# Tuning an antibody Fv against a PadR-family regulator

The target is a PadR-family transcription regulator from Actinomycetes, possibly just one domain of the full protein. Its site combines a loop rich in aspartate, the helices on either side, and part of a later helix.

Target sequence: MTGPTRAVLHVFLSADDVDHYGLAIGAATRLPSGTVHPILARLEGLDWLSSRWEDVDPADAGRPRRRLYRLTESGRTQARAAVAAADERRARLARRPALTPVQP

Starting Fv: VH: QVQLVQSGAEVKKPGASVKVSCKAFGYNFLMYAIHWVRQAPGQGLEWVGWIVPTNGVTRYAQKFQGRVTMTRDTSISTAYMELSRLRSDDTAVYYCARKSVTLGQALDSWGQGTMVTVSS VL: DIQMTQSPSSVSASVGDRVTIACQASQYIYKDLNWYQQRPGKAPQLLIYAASSLLSGVPSRFSGSGSGTDFTLTINSLQPEDFATYYCQQNYSSIYTFGGGTKLEIK

The predicted pose of the binder on its target:
């Protein structure tokens, strides 16, 4: 799992029964839209996310409708496992001792 | 490092409103939901609701529906809880707390609490 | 809402004793059960998450167990700093609920 994908999944897990949209995910993760949207498409293709158009009148909202994404039940389970595995792997690498010290 | 700092104690009359603030330090505010929990004197903990900082979506306990409003200002990493039409049984310490992502989605950091006293 | 029932509501014990606190959920919650410690006048602090995982820095005399509906917190060899109120809390639902608390007092 890539660092950007982990960051996107972290946003969904921070509120796992809530819809999220690309601009807000990008703001939280500090990732550009060109990175966020392919990740969302890939996760939707895996059935980890489902999506729908926002049910608002654009005139009343003063903006276009947003594409809303939410974890599926399968996605919630899979995302929790994937982020936990990535965090454990990162923690193990941080605990590795330095190899033989080499000083001039 | 992670710290939630709340606004000071409030004394209110019945029928008034109160707005408590919770400023976050030491982490990316946008990446964690903020929960609000209250505790009446000598009583247990009672969950009030949560807010998602990125989009402002909220969930409230049923007993507070229609009286509580949670908001946030992402530019200053601050969450707010406003409770209206106060009555004497709203007297409590109000805590904000951060929802962890990896620690079982438990509330892993708590503010110091804000005492709200409602008396006539 | 998922109701959490803690027992006992209070317990009196001496330094060195072993104490067990029970928590029961009104429905199946897998292992989505957390334990908090609250000292008088202080905010609660996370102690155990996911039923049995100790938060970093929590002494090993604390342990948690259970899954489904029945959970326990055990404190082996009580220390003076352990006299506090303990709460269980479920996050199986996005609507969080707490147990009523167990006050642990020095005898």
């Amino acid at each position: 799992m890539t660092g950007p994908t982990r960051a996107v999944l972290h946003v969904f897990l921070s509120a796992d029964d809530v819809d999220h949209y690309g601009l807000a995910i990008g703001a939280a993760t500090r990732l550009p839209s060109g990175t966020v949207h392919p990740i969302l498409a890939r996760l939707e293709g895996l059935d980890w996310l489902s999506s729908r158009w926002e049910d608002v009148d654009p005139a009343d909202a003063g903006r276009p409708r947003r594409r809303l994404y939410r974890l599926t039940e399968s996605g919630r389970t899979q995302a929790r496992a994937a982020v936990a595995a990535a965090d454990e792997r990162r923690a193990r690498l941080a605990r590795r001792p330095a190899l033989t010290p080499v000083q001039p | 490092q992670v710290q939630l700092v709340q606004s000071g104690a409030e004394v209110k009359k019945p029928g008034a409103s109160v707005k408590v603030s919770c400023k976050a330090f030491g982490y990316n505010f946008l990446m964690y939901a903020i929960h609000w929990v209250r505790q009446a004197p000598g009583q247990g903990l009672e969950w009030v609701g949560w807010i998602v900082p990125t989009n402002g979506v909220t969930r409230y306990a049923q007993k507070f529906q229609g009286r509580v409003t949670m908001t946030r200002d992402t530019s200053i990493s601050t969450a707010y809880m406003e409770l209206s039409r106060l009555r004497s049984d709203d007297t409590a310490v109000y805590y904000c707390a951060r929802k962890s992502v990896t620690l079982g989605q438990a509330l892993d950091s708590w503010g110091q609490g804000t005492m709200v006293t409602v008396s006539s | 809402d998922i109701q959490m029932t803690q027992s006992p509501s209070s317990v009196s014990a001496s330094v060195g004793d072993r104490v067990t606190i029970a928590c029961q959920a009104s429905q199946y919650i897998y292992k989505d059960l957390n334990w908090y410690q609250q000292r008088p006048g202080k905010a609660p602090q996370l102690l155990i998450y996911a039923a049995s995982s100790l938060l970093s820095g929590v002494p090993s005399r604390f342990s948690g167990s259970g899954s489904g509906t029945d959970f326990t917190l055990t404190i082996n060899s009580l220390q003076p700093e352990d006299f506090a109120t303990y709460y269980c809390q479920q996050n199986y639902s996005s609507i969080y609920t707490f147990g009523g608390g167990t006050k642990l007092e020095i005898k």

Numbering runs sequentially along each chain. All structures, and the direction of every binding change, come from computation and have not been checked by measurement.

At the start, heavy-chain CDR-H1 lies against target H10, V11 and A28. CDR-H2 follows the target loop from A15 to D19, and CDR-H3 reaches target H10, L13, S14, D16 and D87. Light-chain D32 and S94 make polar contacts with target R80 and D17, respectively.

## The heavy-chain loops against the helices

The first mutant, heavy-chain T54S in CDR-H2, has stronger predicted binding than the start. Threonine grazes target H20, A24 and A28, while serine brushes only the alanines. Removing a methyl group may let the loop settle more comfortably, though no new contact explains the gain. This becomes the current lead.

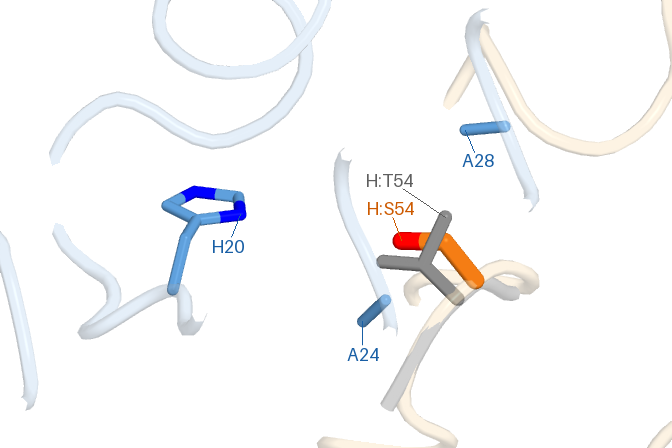
Heavy-chain T54S near target H20, A24 and A28, with the old side chain in gray, the new one in orange and target residues in blue. In every panel, a dashed line is a polar contact in that particular model; some don't hold up in repeat predictions, and the text doesn't count them.

Heavy-chain Y32K, in CDR-H1, is predicted to destabilize the complex severely. In the current lead, tyrosine rests against target H10 and hydrogen-bonds to it. With lysine, the complex cannot be modelled reliably. A flexible, charged chain is probably a poor substitute for a ring lying against histidine.

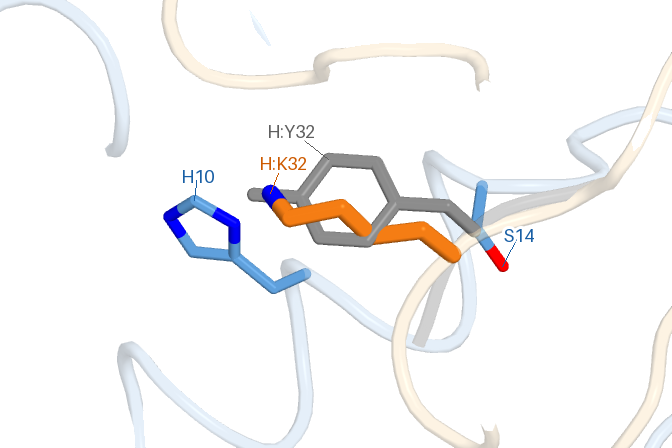
Heavy-chain Y32K beside target H10 and S14.

Combining heavy-chain Y32W, R59I and V101L makes predicted binding far weaker. The original residues span the site: Y32 meets target H10, R59 in CDR-H2 forms a salt bridge with target D17, and V101 in CDR-H3 nestles against target H10, L13 and S14. No trustworthy structure emerges for the mutant. Isoleucine cannot keep the salt bridge, and the larger side chains may crowd H10, but the blame cannot be divided.

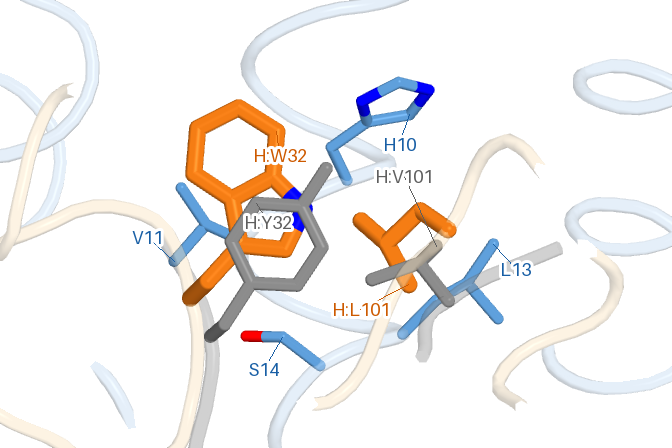
Heavy-chain V101L and Y32W around target H10, V11, L13 and S14.

## The acidic loop and the light-chain flank

For heavy-chain S54T, V57S and Q105G together, the predicted effect is negative. The restored threonine skims target A28, and serine at CDR-H2 position 57 still leans on target V18. In CDR-H3, glycine gives up the glutamine's hydrogen bonds to target D16, R80 and the L13 backbone.

Nearby, heavy-chain K99 trades its bond to the target S14 backbone for a salt bridge with D16, and the heavy-chain M31 backbone gains a bond to S14. Losing glutamine is a plausible cause, but this mutant also undoes the favorable T54S.

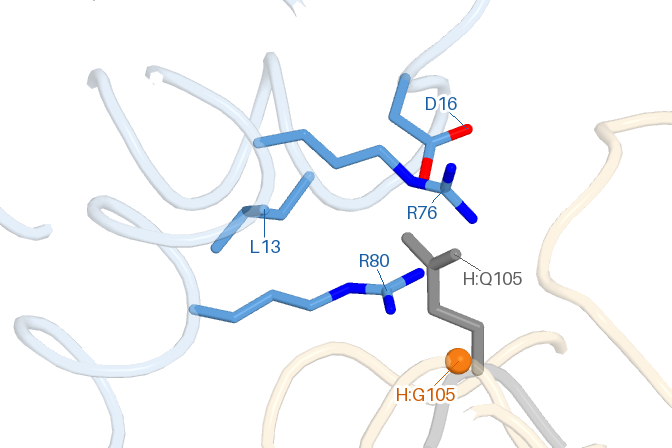
Heavy-chain Q105G with target L13, D16, R76 and R80.

Light-chain Y30S, in CDR-L1, is superior by the score. Neither side chain holds a steady contact with the target. Heavy-chain L30 picks up packing against target A27, but the contacts do not show how the two changes might be linked. The mutation joins heavy-chain T54S in the current lead.

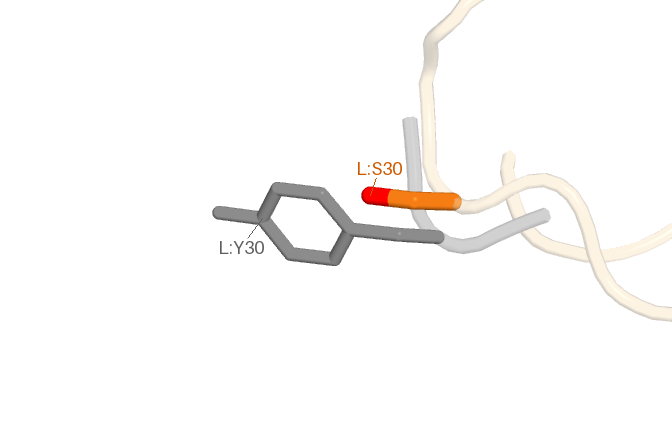
Light-chain Y30S, with no target residue near enough to draw.

The heavy-chain N55F mutant is expected to be a much weaker binder. This CDR-H2 asparagine hydrogen-bonds to the backbone of target D19, whereas phenylalanine lies against target H20, Y21 and A24. Light-chain D32 regains a salt bridge with target R80, and heavy-chain L30 loses its packing on target A27. The added hydrophobic contact apparently cannot replace a well-placed backbone bond.

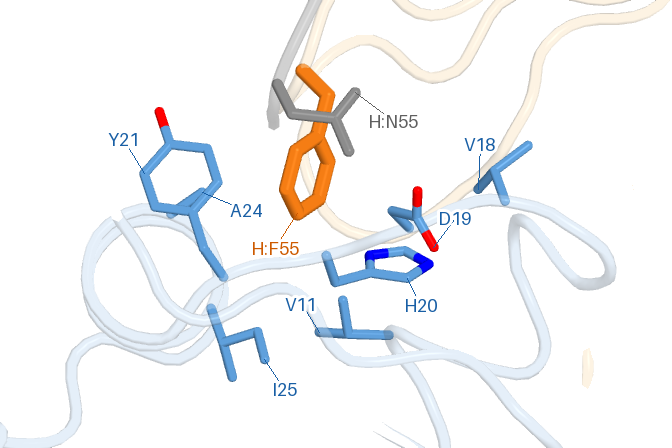
Heavy-chain N55F among target D19, H20, Y21 and A24.

With heavy-chain Q105L alone, predicted binding is weaker. Leucine rests on target R80 but cannot make glutamine's hydrogen bonds. Heavy-chain K99 gains a bond to the target L13 backbone, packing on S14 and a salt bridge with D16, while heavy-chain L30 again slips off target A27. The result suggests that this polar patch suits an amide better than a hydrocarbon of similar size.

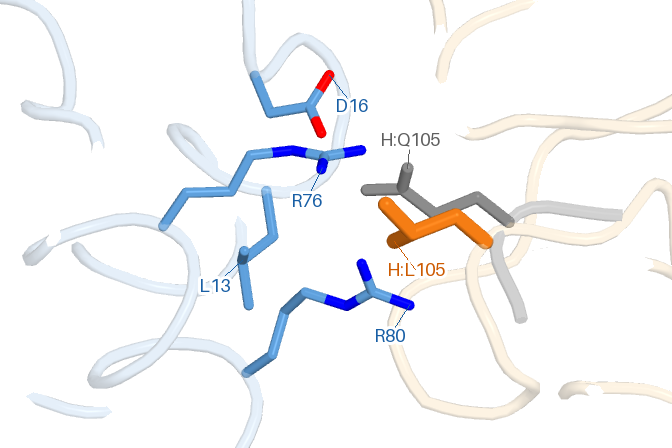
Heavy-chain Q105L facing target L13, D16, R76 and R80.

Heavy-chain K99Q and Q105N with light-chain D32W have a strongly negative predicted effect. Q99 keeps the bond to the target S14 backbone. The shorter N105 keeps the bond to the target L13 backbone but loses D16 and R80. Light-chain W32 lies against R80, which aspartate only brushes in the current lead. Shorter reach, lost charges and extra bulk could each contribute.

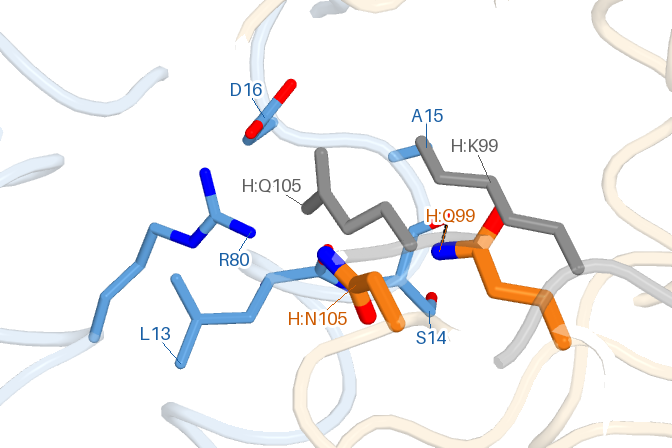
Heavy-chain Q105N and K99Q near target L13, S14, D16 and R80.

## Packing and polar contacts in CDR-H1 and CDR-H2

Heavy-chain M31I is far inferior by the score. Methionine fits among target A7, H10, V11, A28 and T29, and its backbone hydrogen-bonds to H10. The isoleucine mutant has no dependable placement on the target. Both residues are hydrophobic, so shape is the likely issue: a slender, flexible chain can reach between helices where a beta-branched one may not.

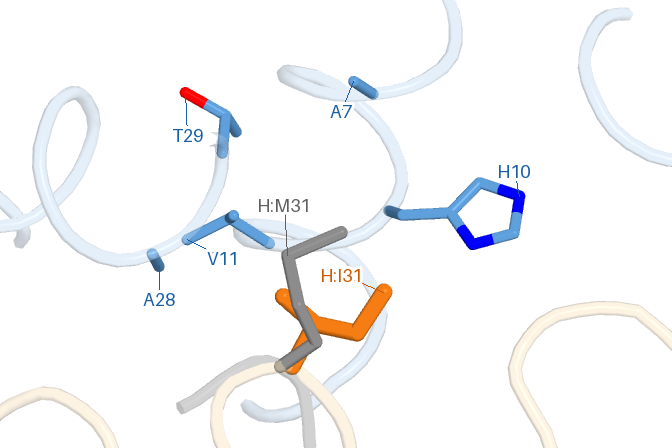
Heavy-chain M31I amid target A7, H10, V11, A28 and T29.

Heavy-chain V57T leaves predicted binding essentially unchanged. Threonine has nearly the shape of valine and sits against target V18 just as valine does, so the hydroxyl seems to be tolerated. The current lead keeps valine.

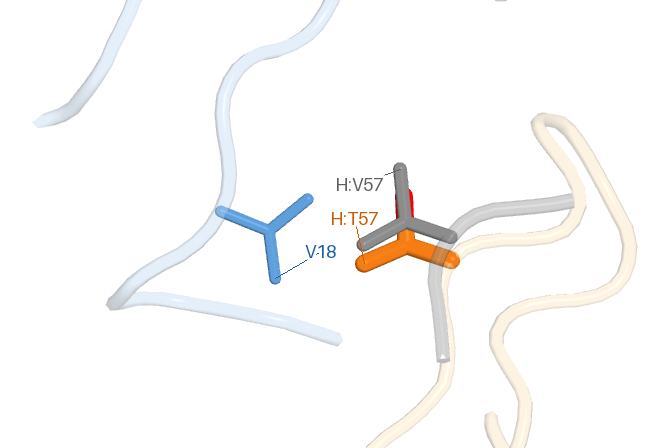
Heavy-chain V57T next to target V18.

Heavy-chain N55D is predicted to destabilize the complex greatly. The bond to the target D19 backbone disappears, leaving glancing contact with D19, H20, Y21 and A24. Aspartate lacks asparagine's hydrogen-bond donor and brings negative charge to an acidic loop, either of which could explain the loss. Heavy-chain K99 gains packing on target S14 and a salt bridge with D16, and light-chain D32 pairs with target R80, but these do not compensate.

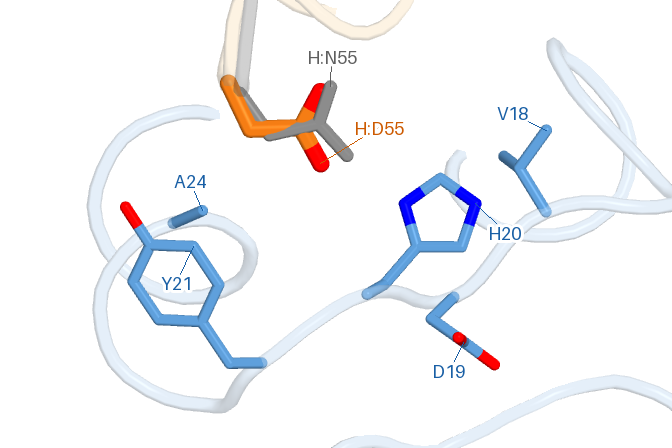
Heavy-chain N55D alongside target D19, H20, Y21 and A24.

## Around target S14

Together, heavy-chain A33S and light-chain N91S and Y92V are predicted to stabilize the complex. The CDR-H1 alanine only grazes target S14, whereas serine hydrogen-bonds to its backbone. The CDR-L3 positions have no lasting target contact before or after, and heavy-chain Q105 loses its bonds to target L13 and R80. The new bond may help, but the light-chain mutations could also act indirectly. All three enter the current lead.

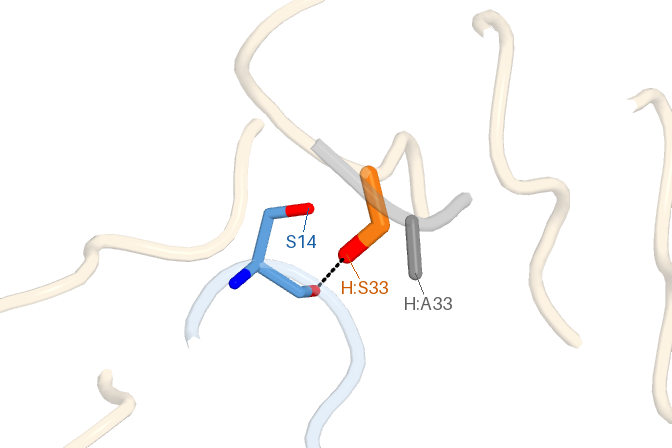
Heavy-chain A33S beside target S14.

For heavy-chain S33G, the predicted effect is about neutral. Glycine makes only faint contact with target S14, and the bonds from heavy-chain positions 33 and 99 to that backbone vanish. This argues against crediting the previous gain to the serine's bond alone. Serine stays in the current lead.

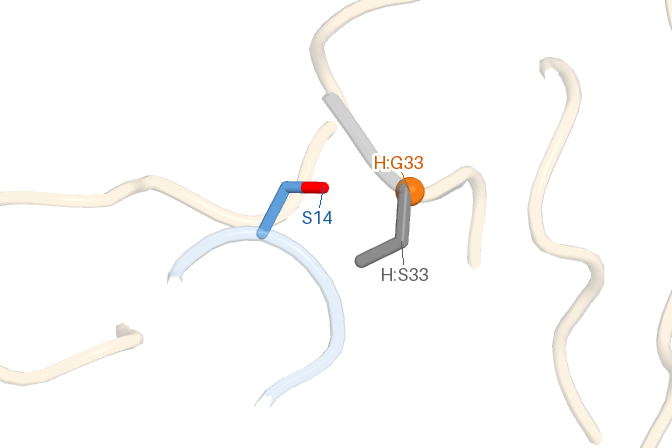
Heavy-chain S33G beside target S14.

Predicted binding is much weaker when heavy-chain S33G comes with V52I and T102M. In the current lead, S33 bonds to target S14, V52 in CDR-H2 sits on target A15, and T102 in CDR-H3 skims target V83 and D87. The mutant's binding geometry is too uncertain to read. Since S33G alone is tolerated, suspicion falls on the added bulk at 52 or 102, or on the combination.

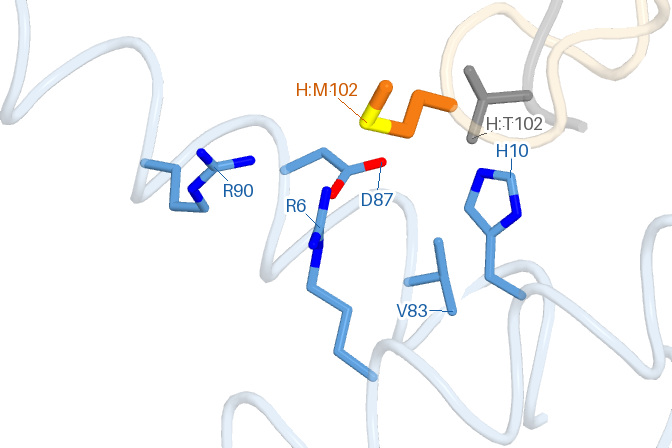
Heavy-chain T102M near target R6, H10, V83, D87 and R90.

The heavy-chain S33F mutant is expected to be a far weaker binder. Phenylalanine lacks the hydroxyl that bonds to target S14, and no reliable complex is obtained. Alanine, serine and glycine are all accommodated here, so the ring is probably too large.

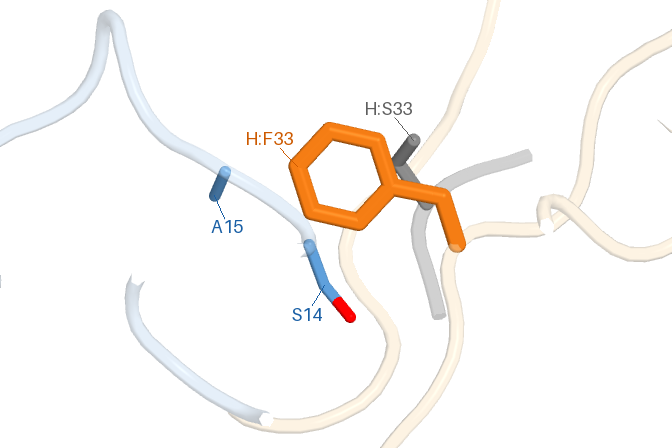
Heavy-chain S33F with target S14 and A15.

## The whole interface

The best design carries heavy-chain A33S and T54S with light-chain Y30S, N91S and Y92V. Its predicted binding is far stronger than that of the start, and its interface is modelled with confidence.

Final Fv: VH: QVQLVQSGAEVKKPGASVKVSCKAFGYNFLMYSIHWVRQAPGQGLEWVGWIVPSNGVTRYAQKFQGRVTMTRDTSISTAYMELSRLRSDDTAVYYCARKSVTLGQALDSWGQGTMVTVSS VL: DIQMTQSPSSVSASVGDRVTIACQASQYISKDLNWYQQRPGKAPQLLIYAASSLLSGVPSRFSGSGSGTDFTLTINSLQPEDFATYYCQQSVSSIYTFGGGTKLEIK

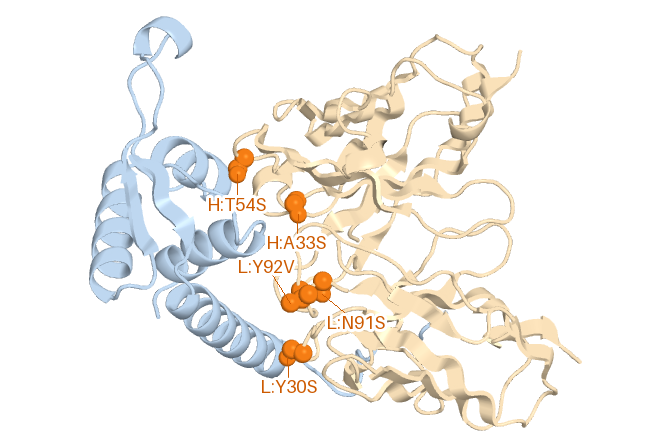
The final complex, with the target in pale blue, the Fv in pale orange and side chains that differ from the start as orange spheres.

Against the target's helices, the predictions favor a flexible methionine at heavy-chain 31 and a tyrosine at 32, with heavy-chain L30 and V101 packing alongside. At the acidic loop, they favor a neutral amide at heavy-chain 55, bonded to the target D19 backbone. Heavy-chain W50, V52 and V57 cover target A15 and V18, with threonine also acceptable at 57, while heavy-chain R59 and light-chain S94 engage target D17.

Heavy-chain 33 should stay small, and serine is preferred over the starting residues at heavy-chain 54 and light-chain 30. Glutamine fares better than leucine at heavy-chain 105, although its hydrogen bonds vary between designs. The changes to avoid in the heavy chain are isoleucine's branching at 31, lysine at 32, bulk at 33, and an acidic or aromatic replacement at 55.